Engineer: The target is a histamine N-methyltransferase-like protein from Branchiostoma lanceolatum: MWDSLADGGSMVVMIESGESNLGRWRLKVLEALGVPEDKRMATCLRVSSDVMKILDDNDIHYSVTPTSPEDIDVTECFKEESESGELLLDFLIQTAYASLNPELRSVLLQYLDSPEFFTKANDRVAMTQYTDVIVAKKKI

The starting minibinder is: SRRSRRRRRRRAEAVEEVVESVGKINDPSRDELFELLIERARKEGFKVRVFYVSPNMRVLLVP

Here is the predicted structure of the unmutated complex.
């Protein structure tokens, strides 16, 4: 991708920060399910620090701009028989786990109900997401 | 050419200006911001390439 960029061009990467509650929640769930650490790390989302390491390893200069936190409304995940809630849960865990295994769904929701990862107010449940914007400029 | 150089300078400034404002804005959403970046680059006349690599990673190439 970098090699196809013309001299003087810019590559802009918008990617989840390693401080995102979503990534931390996924790791906690996998740990609770007994998944070994090496497999947990292999299934984790790429985060901004992974991109920065690749850029650093290739001596590419870049800037990083953290964005304001965003809340993702996950309330629907807790509603039984909600199709949109099941799709949202599958999206959050990046698989069809919720639609395939009711026991797994129970574990996922147990950790969605944790104040460590989520904020609850006014019958709503929200997860705060942090996103970084990385800009790398190709030298002329 | 002077016109071409000015256009390239405006490209760099436009991209950096939008990216820097991202860290200061609680709105728009992440998706809205990415679309604004694309729109701004196209408005400046660049043929950008857009990649939705994963749910949490998006890439924009501004030549």
């Amino acid at each position: 991708m970098w090699d196809s960029l013309a001299d003087g061009g810019s590559m802009v990467v918008m990617i989840e920060s390693g401080e995102s509650n979503l990534g931390r929640w996924r790791l906690k769930v996998l740990e609770a399910l007994g998944v070994p650490e090496d497999k947990r790390m292999a299934t984790c989302l790429r985060v901004s620090s992974d991109v920065m390491k690749i850029l650093d390893d290739n001596d590419i200069h870049y800037s990083v701009t953290p964005t304001s936190p965003e809340d993702i409304d996950v309330t629907e995940c807790f509603k039984e028989e909600s199709e949109s809630g099941e799709l949202l849960l599958d999206f959050l865990i990046q698989t069809a786990y919720a639609s395939l295994n009711p026991e797994l769904r129970s574990v996922l929701l147990q950790y969605l109900d944790s104040p460590e990862f989520f904020t609850k107010a006014n019958d709503r449940v929200a997860m705060t997401q942090y996103t970084d914007v990385i800009v790398a400029k190709k030298k002329i | 050419s002077r016109r071409s150089r000015r256009r390239r300078r405006r490209r760099a400034e436009a991209v950096e200006e939008v990216v820097e404002s991202v860290g200061k804005i609680n709105d728009p959403s992440r998706d809205e911001l990415f679309e604004l970046l694309i729109e701004r680059a196209r408005k400046e006349g660049f043929k950008v390439r857009v990649f939705y690599v994963s749910p949490n990673m998006r890439v924009l190439l501004v030549p």

Analyst: Every structure, and every verdict on whether binding rises, falls or holds, is computed rather than measured.

Engineer: Round 1 puts R58F and L61Y in the binder's second strand. The starting design, our baseline, has no reliable pose, so the partners of Arg58 and Leu61 are unknown. Is the variant predicted to bind less or more avidly?

Analyst: Less avidly, by prediction. Two new aromatic rings leave the pose unsettled, so contacts cannot explain the drop.

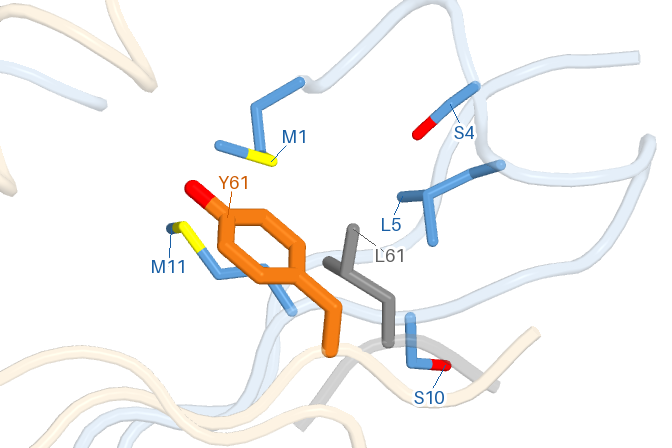
Binder edit L61Y, with the old side chain gray, the new one orange, and target Met1, Leu5 and Met11 blue. Each close-up shows one of several predicted models, with close polar atoms joined by dashes; the text follows the consensus of the predictions, so the two can differ.

Engineer: How does binding shift, if at all, with N56D and P63Y, at loop positions with no known partners?

Analyst: It is predicted to stay about level. The added acid and ring bring no dependable pose, and the baseline stays.

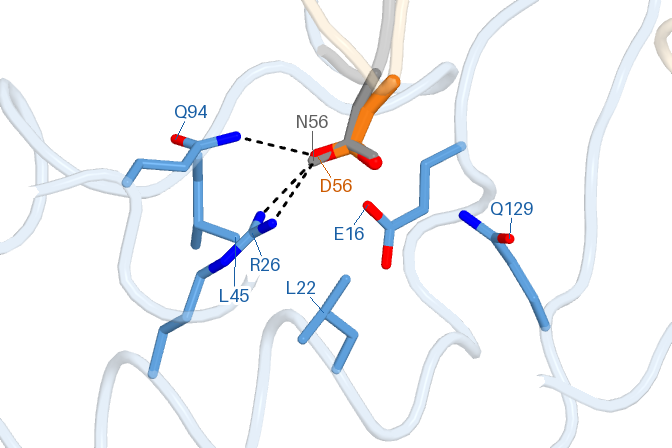
N56D with target Glu16, Leu22, Arg26 and Gln94.

Engineer: L37F is in the second helix, F51M in the first strand and M57H in the second, all without established contacts. Which way does binding move?

Analyst: Downward in the prediction. Placement remains uncertain, and the three effects cannot be separated.

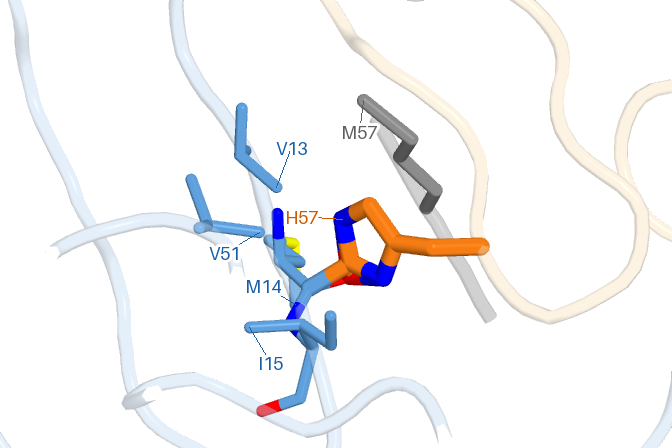
M57H with target Val13, Met14, Ile15 and Val51.

Engineer: Say we engineer N56K and P63Q into loops and V62S into the second strand, with the old contacts again unknown. Gain, loss, or no real change?

Analyst: A predicted loss. Serine favors strands less than valine does, which might contribute, but there is no trustworthy pose to consult.

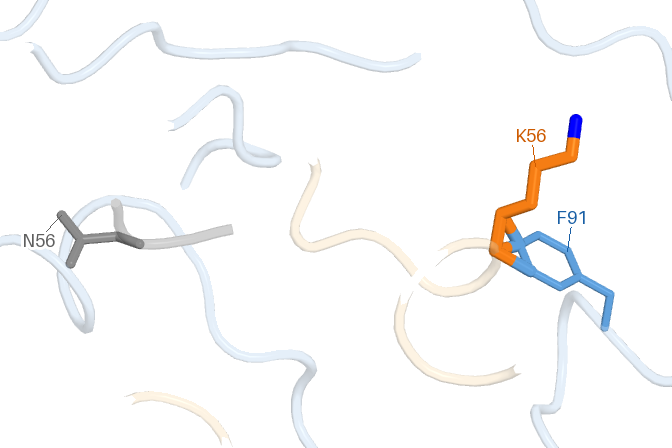
N56K with target Phe91, the old binder overlaid on the new pose.

Engineer: Can I order E16K in the first helix, S29T in a loop and M57E without losing binding? None of the original residues has a defined partner.

Analyst: No, binding is expected to drop. Two edits alter charge, but the unresolved pose leaves the cause open.

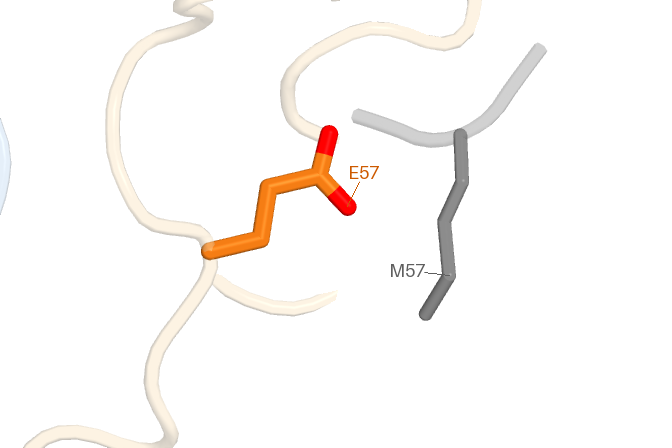
M57E, the old binder overlaid on the new pose, with no target residue close enough to draw.

Engineer: Round 6 pairs M57L and R58E, strand neighbors whose contacts are undetermined. Does it bind less or more avidly than the baseline?

Analyst: Less avidly, as modelled. Position 57 stays hydrophobic while 58 reverses charge. Either could matter, and no clear pose emerges.

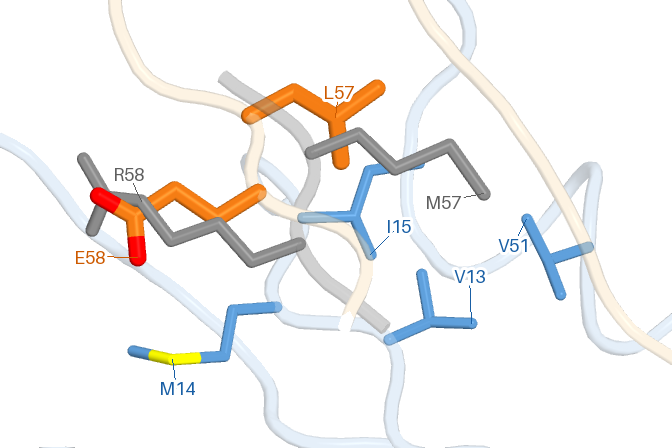
M57L and R58E with target Val13, Met14, Ile15 and Val51.

Engineer: How does binding shift with L60I alone? Binder Leu60, in the second strand, has no assignable partner.

Analyst: Predicted binding shifts downward. Merely moving the side chain's branch point is unfavorable, suggesting that shape matters here, though the docking remains uncertain.

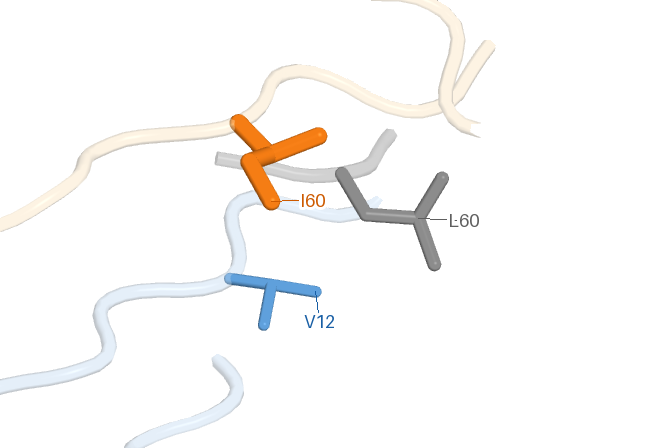
L60I with target Val12.

Engineer: For V19W and E20V in the first helix, plus N56D, all with unknown prior contacts, what is the direction of any change?

Analyst: Downward: computed binding deteriorates, still without a settled pose. N56D also appears in the neutral second round, so the more hydrophobic helix is a suspect, but only that.

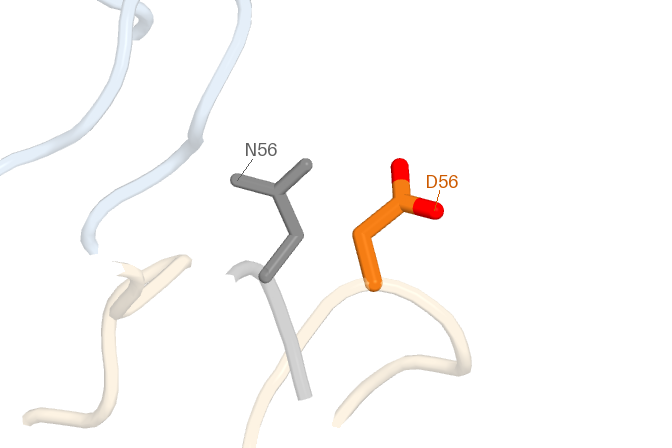
N56D, the old binder overlaid on the new pose, with no target residue within drawing range.

Engineer: Say we combine F51Y and M57E, one on each strand, neither with known partners. Gain, loss, or no real change?

Analyst: A predicted loss, with no reliable contacts to explain it. Both edits make hydrophobic positions more polar, which may be the cost.

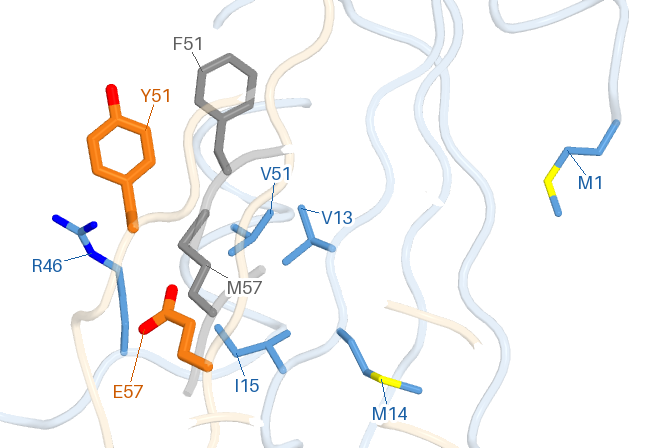
M57E and F51Y with target Met1, Val13, Ile15 and Arg46.

Engineer: Can I order V15I without worrying about binding? Binder Val15 is in the first helix, its contacts unresolved.

Analyst: Yes, binding is predicted to improve, and V15I joins the baseline. The binder now has a defined pose, yet Ile15 makes no consistent target contact. Isoleucine suits helices better than valine, so the benefit may be indirect.

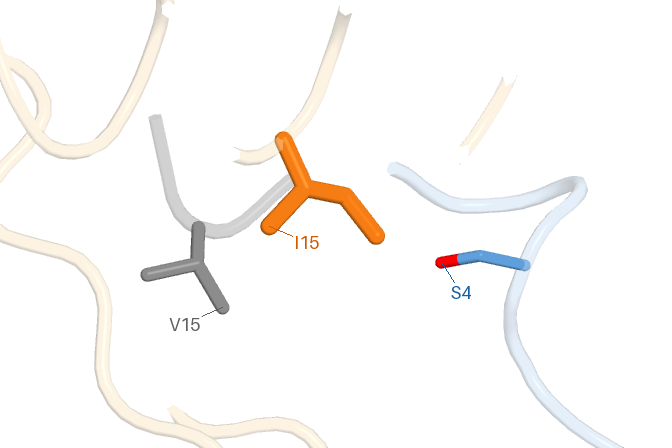
V15I with target Ser4, the old binder overlaid on the new pose.

Engineer: Round 11 is N56Q with R58L. Binder Asn56 rests against target Glu16, pairs backbones with it, and hydrogen-bonds to the backbone of target Arg46. Binder Arg58 pairs backbones with target Met14. Does this variant bind less or more avidly?

Analyst: Far less avidly, by prediction, and the defined pose is lost. The longer glutamine may misplace a hydrogen bond, but neither edit is isolated.

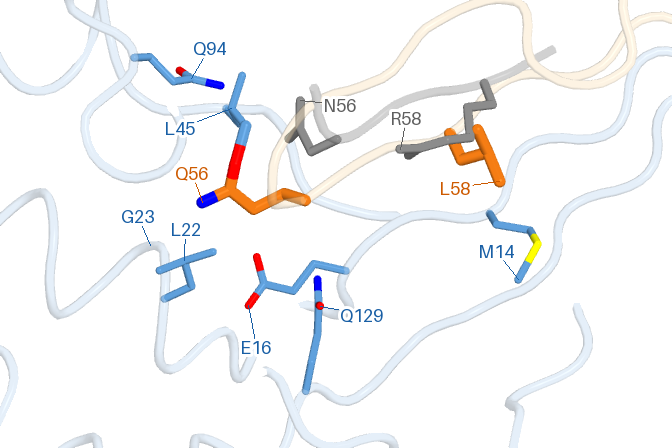
N56Q and R58L with target Met14, Glu16, Leu22 and Gln94.

Engineer: How does binding shift with N26P and M57E? Binder Asn26, in a loop, has no lasting target contact, while Met57 lies against target Val13 and Ile15.

Analyst: It shifts sharply downward in the prediction, and placement becomes unreliable. A charge probably suits that hydrophobic patch poorly. Every variant replacing Met57 fares worse, even with leucine, so methionine's flexible shape may matter too, although each carries other edits.

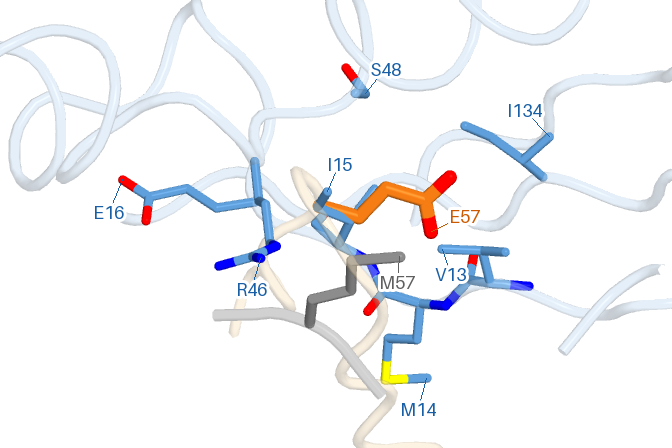
M57E with target Val13, Ile15 and Arg46, the variant overlaid on the earlier pose.

Engineer: S4L and G23A change first-helix residues that make no steady contact with the target. Which direction does binding take?

Analyst: Upward: modelled binding improves, and both edits carry forward. Binder Ala23 now meets target Thr67, while Leu4 finds no regular partner. Elsewhere, binder Arg5 reaches target Ile140, and binder Arg30 reaches target Met14. Alanine may steady the helix while adding contact, but the credit belongs to the pair.

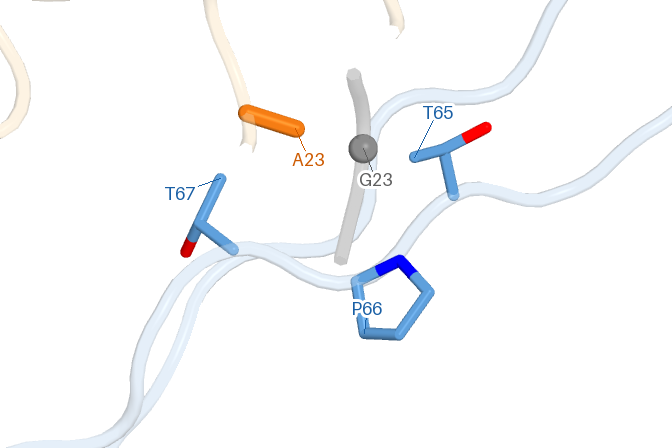
G23A with target Thr65, Pro66 and Thr67, the old binder overlaid on the new pose.

Engineer: Say we introduce L37K and V62I. Binder Leu37 grazes target Val12 and Met14, and binder Val62 touches target Ser10 and pairs backbones with it. Gain, loss, or no real change?

Analyst: A large predicted loss, leaving no dependable pose. Lysine may bring charge into a hydrophobic area, isoleucine may fit the strand's end poorly, or both.

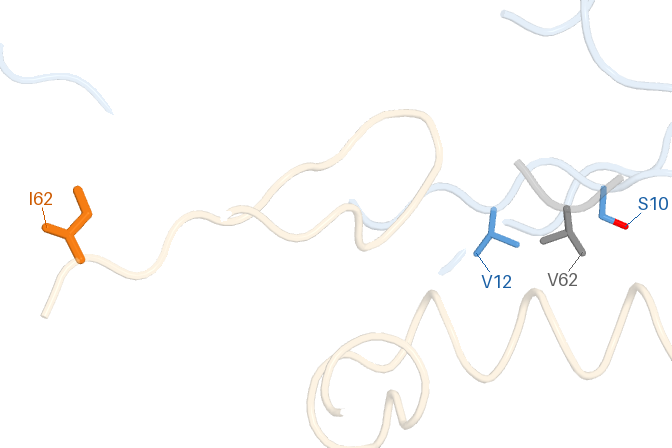
V62I with target Ser10 and Val12, the variant overlaid on the earlier pose.

Engineer: Can I safely order A23Y with L61F? Binder Ala23 sits against target Thr67, and binder Leu61 nestles among target Met1, Leu5 and Met11.

Analyst: No, binding is expected to fall steeply, and the binder loses its clear placement. Both edits put larger rings at existing contacts, so crowding at either is plausible.

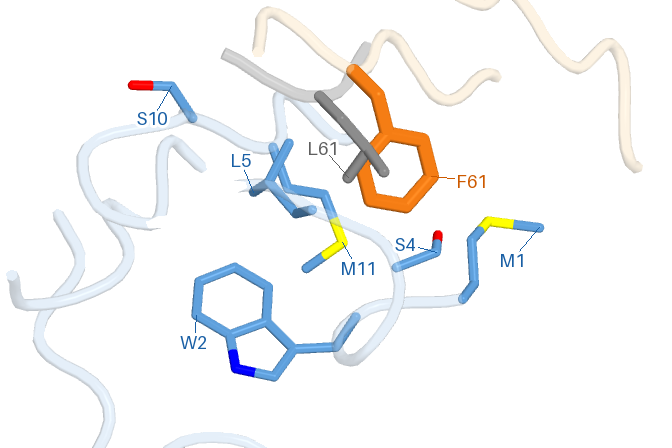
L61F with target Met1, Trp2, Leu5 and Met11.

Engineer: Round 16 combines E17R, F46L and R58L. Binder Glu17, in the first helix, and Phe46, in a loop, lack stable target contacts, while Arg58 has its backbone bond to target Met14. Is binding less or more avid?

Analyst: More avid, as computed, and all three enter the baseline. Leu58 keeps that bond. Binder Ile15 and Val19 now touch target Val135 and Thr65 respectively, and binder Ala23 pairs backbones with target Ser68. Binder Arg5 leaves target Ile140, and binder Glu16 loses its packing and salt bridge with target Lys137. The helix seems to reseat, though no single edit can be credited. R58L also appears in round 11's steep drop, so its companions or background evidently matter.

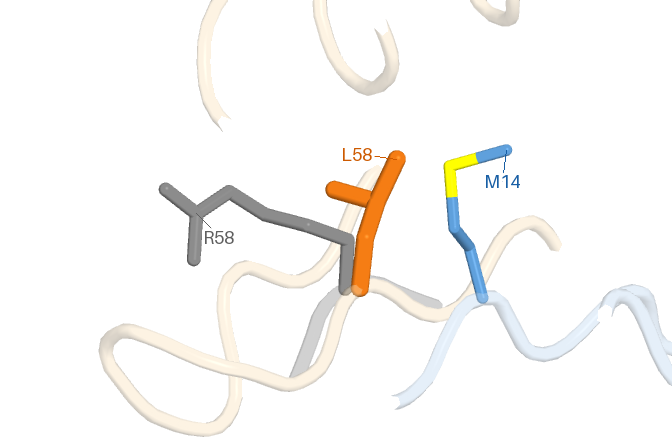
R58L with target Met14.

Engineer: How does binding shift with V50P and N56W? Binder Val50, in the first strand, has no persistent target contact. Asn56 touches and pairs backbones with target Glu16, and hydrogen-bonds to the backbones of target Cys44 and Arg46.

Analyst: Predicted binding shifts upward, and both edits are kept. Trp56 gives up those hydrogen bonds but spreads across target Glu16, Leu22, Arg26, Phe91 and Gln94, bonding to Phe91's backbone. Binder Met57 and Leu58 gain packing against target Arg46 and Met14 respectively, while binder Leu33 leaves Met14. Pro50 has no steady partner. The broad indole plausibly fills space that asparagine, aspartate, lysine and glutamine cannot, though proline may contribute indirectly.

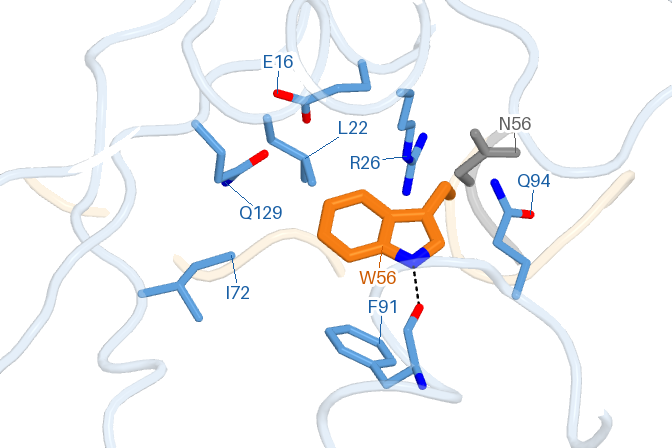
N56W with target Glu16, Leu22, Arg26, Phe91 and Gln94.

Engineer: For V62L, where binder Val62 pairs backbones with target Ser10, what is the direction of any change?

Analyst: Downward: predicted binding weakens, so valine stays. Leu62 keeps the bond and adds packing against target Ser10 and Val12. Binder Arg30 and Trp56 gain hydrogen bonds to target Glu70 and Glu16 respectively, and binder Leu33 regains target Met14. However, Trp56 loses its contact with target Arg26 and its bond to Phe91, and binder Leu58 stops packing against Met14. The larger side chain may nudge the strand out of a better fit.

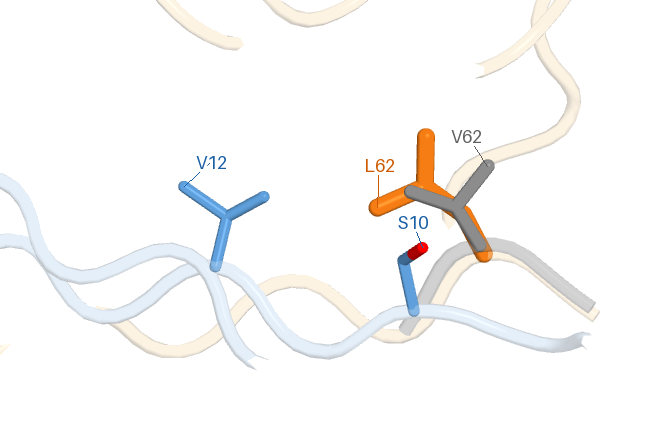
V62L with target Ser10 and Val12.

Engineer: Which design comes out best overall?

Analyst: The round 17 design, carrying S4L, V15I, E17R, G23A, F46L, V50P, N56W and R58L. It has a confidently modelled interface and is predicted to bind far better than the start: SRRLRRRRRRRAEAIERVVESVAKINDPSRDELFELLIERARKEGLKVRPFYVSPWMLVLLVP

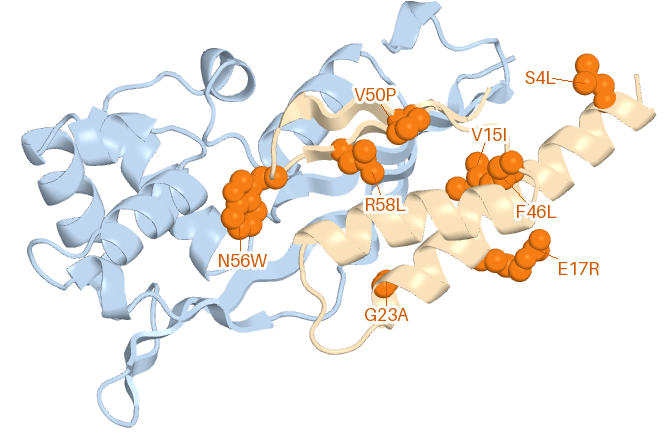
The final complex, with the target pale blue, the binder pale orange, and side chains that differ from the start as orange spheres.

Engineer: What does this target want from a binder?

Analyst: The predictions favor a strand that pairs with the target's own, with binder Leu58, Leu60 and Val62 bonding backbone to backbone with target Met14, Val12 and Ser10. Hydrophobic side chains flank that pairing: binder Met57 against target Val13, Ile15 and Met41, binder Val59 and Leu61 against target Met1 and Met11, and binder Phe34 and Leu37 against target Met14.

They also favor a large aromatic at binder position 56, reaching target Leu22 and Phe91. Along the first helix, aliphatic Ile15 and Val19 cover target Val135 and Val133, and small Ala23 sits close to target Ser68.

The single edits argue against isoleucine at binder position 60 and leucine at 62. With less certainty, the combined edits argue against replacing Met57, putting charge at 37, or placing aromatic rings at 23 and 61.